Client: The target is a DUF2018 domain-containing protein from Helicobacter: MWENKEDELDMFYGSPTDKWKDVIFNASRTLASKELDRLLEELALYELLFEEIECNVDLREFYYKVKNESSELKKRLEENKQSIALESTSKILSENE

The starting antibody Fv is: VH: EVQLVQSGAEVKKPGESLKISCKGSGYKFNVYFIGWVRQMPGKGLEWMGIIFPAFDYIRYSPSFQGQVTISADKSITTAYLQWSSLKASDTAMYYCARLRFHGGSLTMDLWGQGTLVTVSS VL: DIVMTQTPLSSPVTLGQPASISCRSSQSLFSIRGYNAVSWLQQRPGQPPRLLIYEASNRFSGVPDRFSGSGAGTDFTLKISRVEAEDVGVYYCMQSLQYPFTFGGGTKVEIK

Predicted structure:
Amino acid sequence: MWENKEDELDMFYGSPTDKWKDVIFNASRTLASKELDRLLEELALYELLFEEIECNVDLREFYYKVKNESSELKKRLEENKQSIALESTSKILSENE
Amino acid sequence: EVQLVQSGAEVKKPGESLKISCKGSGYKFNVYFIGWVRQMPGKGLEWMGIIFPAFDYIRYSPSFQGQVTISADKSITTAYLQWSSLKASDTAMYYCARLRFHGGSLTMDLWGQGTLVTVSS
Amino acid sequence: DIVMTQTPLSSPVTLGQPASISCRSSQSLFSIRGYNAVSWLQQRPGQPPRLLIYEASNRFSGVPDRFSGSGAGTDFTLKISRVEAEDVGVYYCMQSLQYPFTFGGGTKVEIK
């Protein structure tokens, strides 16, 4: 539910993920590096977890199902991406609080 | 001082429009979430929806989708809750609250004083 | 939606004695990131709510140490070790694991 609400102080446009990319690109090297490291480590932890529990689900087939066969899963994937982007943005922009 | 200050009490008739406000000060308002919570007389708390002002990202509770409009004006660090046509059943106390990540979860750590809305003929 | 069920609905307590409030969720509130997405709020008479506990057991800044939270998964408890007069009010649990966020029905603590 995005509305185009432009004003003099609105520096961000597009979806939460598009705006998150702008935040990363314009953040200080230190803040951006810290957040990118956190995201990489979390992804690596999920991969390690799947190995440890011997998950045999084919992620490529699941991705295809999400993108092409289930409007509900597709919507949830997008919502999850937006939530991750908002959390990441909040951490970067509120750092000096 | 870090605070959320809401607009004053409102007495309205059914069918009238209303926009109440929640102004944040003392912190970087635009990069924290603002949630709206309804409390009907003598009842508990109900989640209405959330806004992230910096992104103009708005999400409603399904129960309130289409019933209210949540918005913000970043230039004056103010969030709004708005009805186009009030009903008697909208009589309630309305709170705004800041949500931020404490650890890994969003948590309501700062609350406005509330705005009492009374709708009666 | 995740249903949050609080018991008791009312807890009359003798001043200086403990109080215990239960909150149960219709599904697990444990995040694989290692926390339970449950917070506890206090609403004194005529006042807005205020945060007491976040992530099930962490006391928010400025909250007296007589308040403690515990629990995991679907069962959570707020305890007040020695109830004081200013603890009168309604206590709510809230989950923030899954949207929409939801509240328990509230537990009224009062001095008998």

Consultant: All structures and binding changes here are computed predictions, and none is confirmed by experiment.

Client: Numbering each chain sequentially, what does light Arg33Lys do in the first round?

Consultant: It is predicted to be tolerated, with no gain, so the starting Fv remains the working design. In CDR-L1, arginine forms salt bridges with target Glu42 and Glu87, while lysine keeps only the one to Glu42. A new backbone hydrogen bond from heavy Val31 to target Ser90 may compensate.

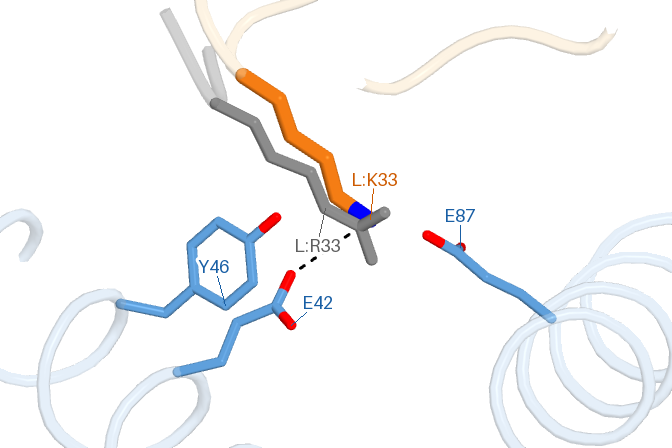
Light Arg33Lys is shown with the old side chain gray, the new one orange, and target Glu42, Tyr46 and Glu87 blue. Only one of the repeated predictions is pictured each time, with dashes for its possible hydrogen bonds; the discussion ignores those that don't recur across predictions.

Client: What about heavy Gly104Ser?

Consultant: Predicted binding is essentially unchanged, and the swap is set aside. The pose shifts, but either residue at this CDR-H3 position only grazes target Glu87.

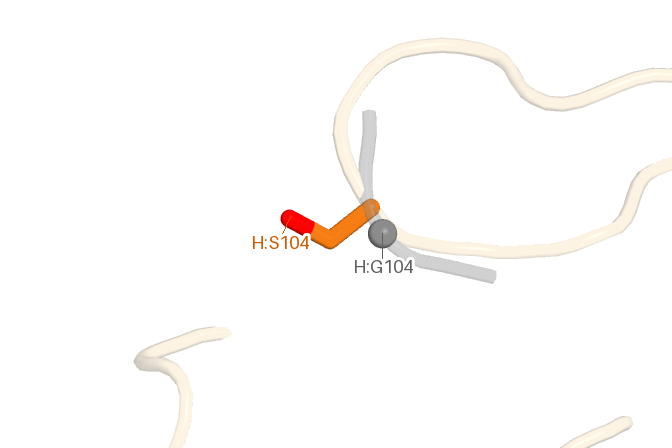
Heavy Gly104Ser is shown with no target residue close enough to draw.

Client: And heavy Asn30Glu with heavy Tyr32His?

Consultant: This CDR-H1 pair gives a predicted gain, and both swaps enter the working design. Position 30 makes no stable contact before or after. Tyr32 rests against target Ser94, whereas histidine lies against target Glu97 and hydrogen-bonds to it. The pose also moves, and the heavy Val31 backbone bonds to target Ser90. A hydrogen-bond donor plausibly suits the acidic end of the target, though neither swap is tested alone.

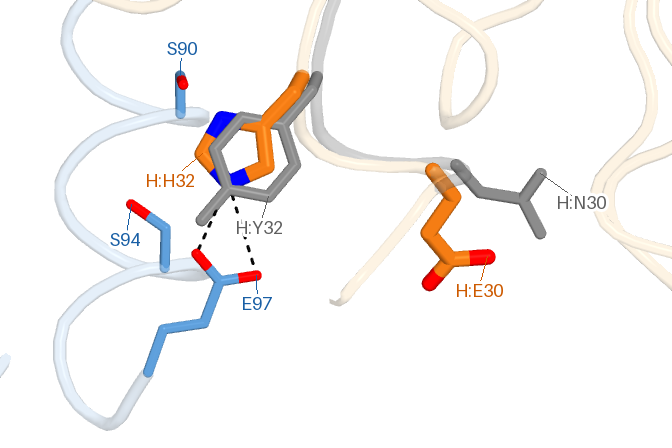
Heavy Tyr32His and Asn30Glu appear with target Ser90, Ser94 and Glu97.

Client: What happens with heavy His32Tyr plus light Phe30Leu?

Consultant: There is a large predicted loss, so neither is kept. Tyrosine returns to target Ser94 and gives up histidine's bond to target Glu97. The backbone bonds from heavy Lys28 to target Glu97 and from heavy Val31 to target Ser90 also go. Light position 30 has no lasting contact either way, which points toward the histidine's removal, although an indirect light-chain effect is possible.

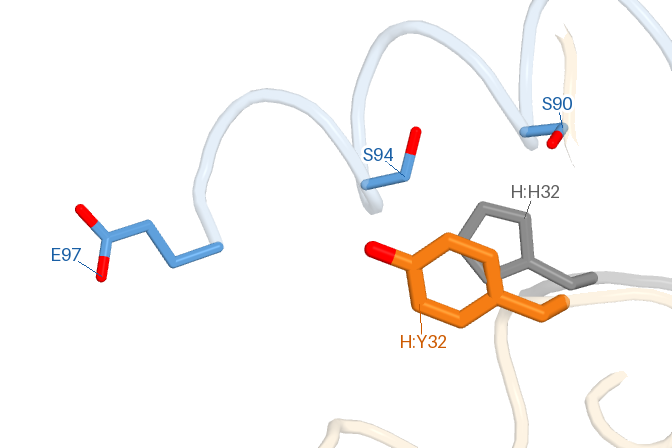
Heavy His32Tyr is drawn beside target Ser90, Ser94 and Glu97.

Client: How does a round with heavy Lys28Tyr and heavy His32Lys fare?

Consultant: It is predicted to impair binding, and the working design stands. Lys32 replaces histidine's contacts with a salt bridge to target Glu97 and a hydrogen bond to target Ser94. Nearby in CDR-H1, Tyr28 still touches target Glu97 but lacks Lys28's hydrogen bonds to that residue and to the target Leu93 backbone. Those losses may outweigh the new charge pair.

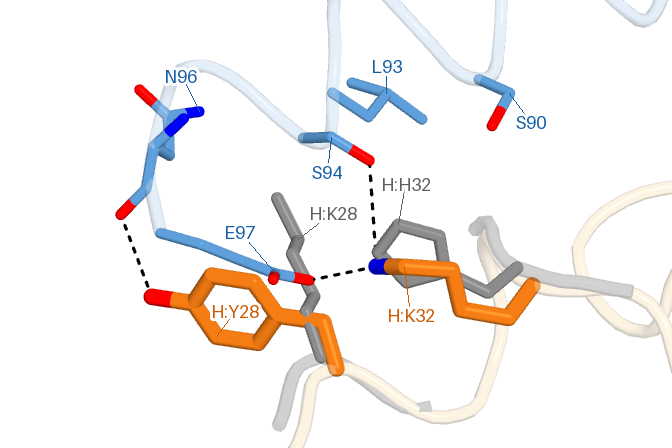
Heavy Lys28Tyr and His32Lys are shown near target Leu93, Ser94 and Glu97.

Client: What comes of heavy Phe52Asp with heavy Phe101Tyr?

Consultant: The pair is predicted to be severely damaging and is dropped. Beforehand, Phe52 in CDR-H2 covers target Leu86, Thr89 and Ser90, and Phe101 in CDR-H3 meets target Glu87 and Ser90. The variant cannot be placed reliably, so its contacts are unknown. One reasonable inference is that a charged aspartate is costly to bury against leucine.

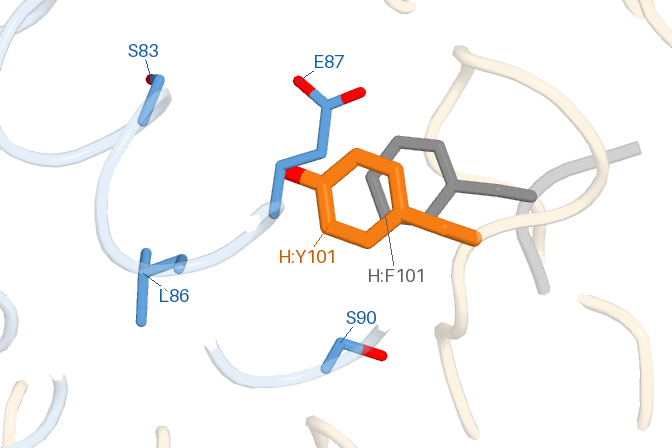
Heavy Phe101Tyr appears with target Ser83, Leu86, Glu87 and Ser90.

Client: And heavy Tyr57Phe?

Consultant: That is predicted to be neutral, so tyrosine stays. This CDR-H2 residue loses its hydrogen bonds to target Gln82 and the backbone of target Trp2 and Glu3, along with its packing against the latter two. The ring still sits on target Pro16 and Leu86, suggesting that this nonpolar contact matters more than the hydroxyl.

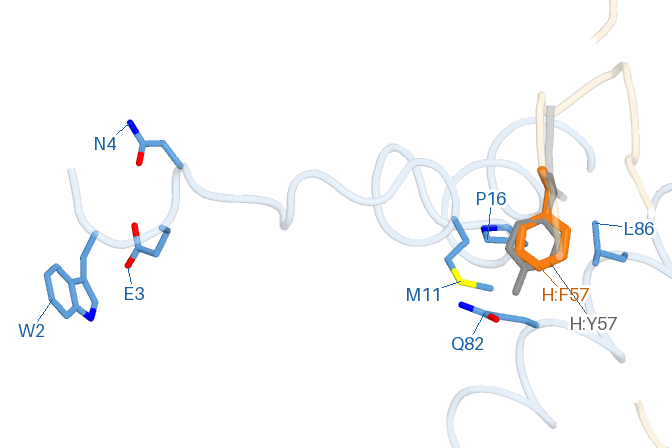
Heavy Tyr57Phe is drawn among target Trp2, Glu3, Pro16, Gln82 and Leu86.

Client: Suppose heavy Phe55Leu accompanies heavy Tyr57Phe?

Consultant: Together they bring a predicted loss and are not adopted. Phe55, also in CDR-H2, spans target Pro16, Lys19, Val23, Leu86 and Thr89. Leucine keeps the backbone bond to target Lys19 but reaches only that residue and Thr89. Phe57 behaves as it does alone, where it is tolerated, so the reduced coverage at 55 is the likely cause.

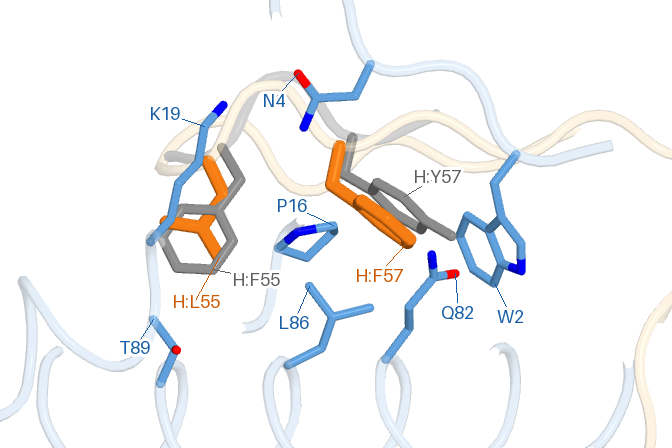
Heavy Phe55Leu and Tyr57Phe are shown with target Pro16, Lys19, Leu86 and Thr89.

Client: What about heavy Phe55Leu with heavy Phe101Tyr?

Consultant: This round is also predicted to impair binding, leaving the working design as it is. Leu55 again loses target Pro16, Val23 and Leu86, and now the backbone bond to target Lys19 too. Heavy Tyr57 lets go of target Gln82. Tyr101 meets target Glu87 and Ser90 just as phenylalanine does, so suspicion falls mainly on the leucine.

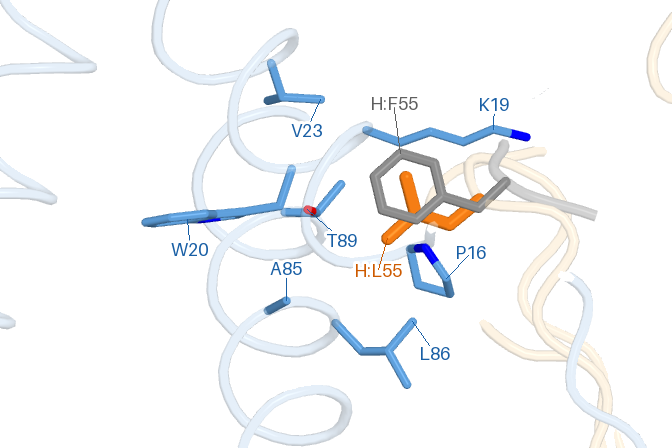
Heavy Phe55Leu appears among target Pro16, Lys19, Val23, Leu86 and Thr89.

Client: How does light Ile32Leu do?

Consultant: It makes no appreciable difference to predicted binding and is not retained. Isoleucine in CDR-L1 touches target Leu49, while leucine finds no consistent partner and the pose shifts. That contact seems dispensable.

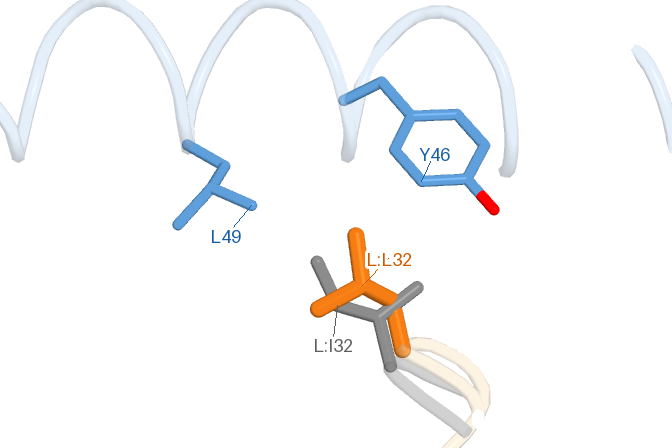
Light Ile32Leu is drawn beside target Tyr46 and Leu49.

Client: And heavy Phe101Tyr with heavy Gly104Ser?

Consultant: The combination is predicted to be advantageous, and both join the working design. Tyr101 keeps the ring's contacts with target Glu87 and Ser90 and adds target Lys91. Ser104 brushes target Glu87, as glycine does, and now Lys91 as well. Hydroxyl groups may suit this polar stretch of helix. Serine alone is neutral in an earlier design, but tyrosine is never tried alone, so the gain may need both.

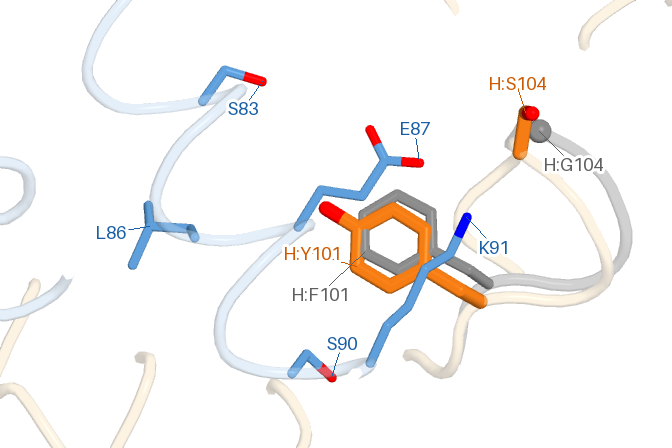
Heavy Phe101Tyr and Gly104Ser are shown near target Glu87, Ser90 and Lys91.

Client: What does heavy Phe33Ser do?

Consultant: It causes a large predicted loss, so phenylalanine stays. The CDR-H1 ring lies against target Leu86, and with serine no dependable pose emerges. A small polar residue probably cannot cover that leucine, and the ring may also support the neighbouring binding loops.

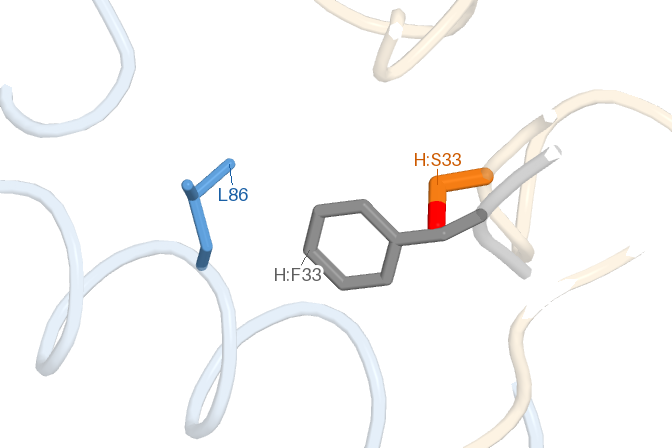
Heavy Phe33Ser appears beside target Leu86.

Client: How about heavy Lys28Gly with heavy Phe55Leu?

Consultant: They are predicted to impair binding greatly, and both are discarded. Gly28 keeps the backbone bond to target Glu97 but has no side chain to lie against it or bond to target Leu93. Leu55 once more covers only target Lys19 and Thr89. Other contacts disappear too, including the salt bridge from heavy Arg100 to target Glu97. Glycine's flexibility may loosen CDR-H1, compounding the missing ring.

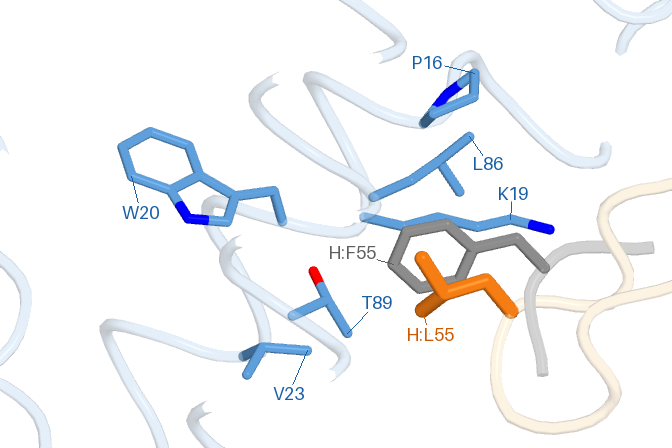
Heavy Phe55Leu is drawn with target Pro16, Lys19, Trp20, Val23, Leu86 and Thr89.

Client: What follows from heavy Tyr57Arg and light Arg33Leu?

Consultant: The result is a predicted loss, and neither carries forward. Heavy Arg57 still touches target Pro16 and Leu86 and trades a hydrogen bond to target Gln82 for a salt bridge to target Asp10. It also brings positive charge near target Lys19, which loses its bond to heavy Phe55. Light Leu33 rests against target Arg38 and Glu42, avoiding arginine's like-charge approach to target Arg38 and Lys91 but forfeiting the salt bridges to target Glu42 and Glu87. Either swap could be responsible.

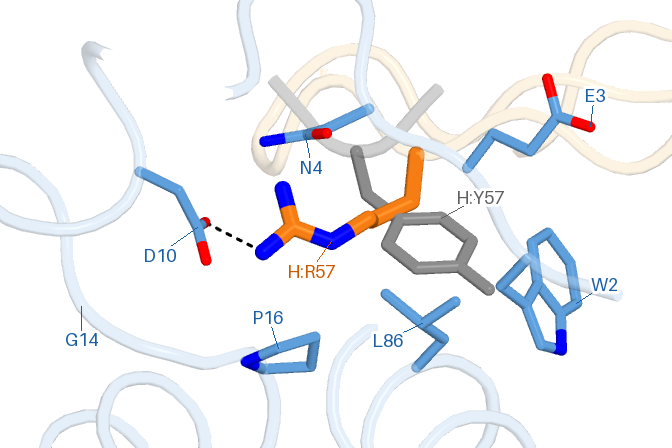
Heavy Tyr57Arg is shown with target Asn4, Asp10, Pro16 and Leu86.

Client: And heavy Val31Ala?

Consultant: It is predicted to improve binding and becomes part of the working design. Like valine, alanine in CDR-H1 nestles against target Leu93 and Ser94 and bonds through its backbone to target Ser90. Heavy Tyr101 loses its touch on target Lys91. These contacts do not explain the gain.

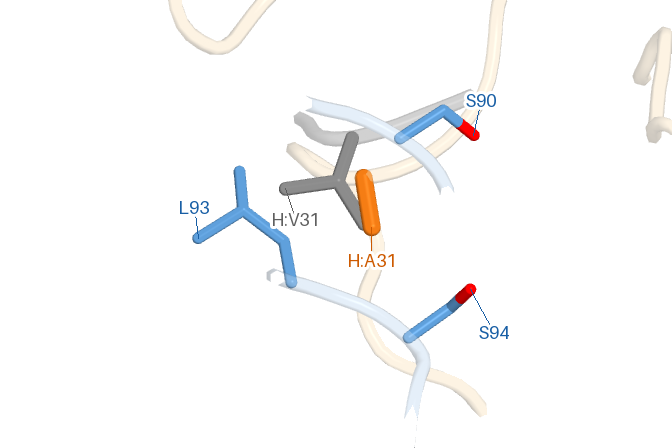
Heavy Val31Ala appears with target Ser90, Leu93 and Ser94.

Client: Which design is best overall?

Consultant: The one carrying heavy Asn30Glu, Val31Ala, Tyr32His, Phe101Tyr and Gly104Ser, with the light chain unchanged. It shows a large predicted gain over the start, and its interface is modelled with confidence. Its sequence is: VH: EVQLVQSGAEVKKPGESLKISCKGSGYKFEAHFIGWVRQMPGKGLEWMGIIFPAFDYIRYSPSFQGQVTISADKSITTAYLQWSSLKASDTAMYYCARLRYHGSSLTMDLWGQGTLVTVSS VL: DIVMTQTPLSSPVTLGQPASISCRSSQSLFSIRGYNAVSWLQQRPGQPPRLLIYEASNRFSGVPDRFSGSGAGTDFTLKISRVEAEDVGVYYCMQSLQYPFTFGGGTKVEIK

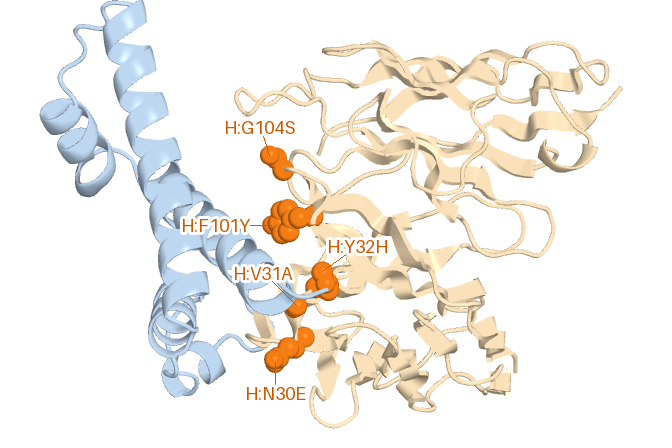
The whole final complex has the target pale blue, the binder pale orange, and side chains that differ from the start as orange spheres.

Client: So what does this target want from a binder?

Consultant: The predictions favor aromatic rings at heavy 33, 52, 55 and 57, gathered around target Leu86, with Phe55 extending to target Pro16 and Val23. Either tyrosine or phenylalanine serves at 57. Toward the target's C-terminus, they favor heavy Lys28 and His32 hydrogen-bonding to target Glu97, heavy Arg100 pairing with its charge, and a small alanine at heavy 31. Heavy Tyr101 and Ser104 are favored as a pair near target Glu87. At light 33, arginine or lysine can pair with target Glu42.

The predictions argue against serine at heavy 33 and leucine at heavy 55. With less certainty, because the evidence comes from paired swaps, they also disfavor aspartate at heavy 52, replacing heavy Lys28 or His32, and combining arginine at heavy 57 with leucine at light 33.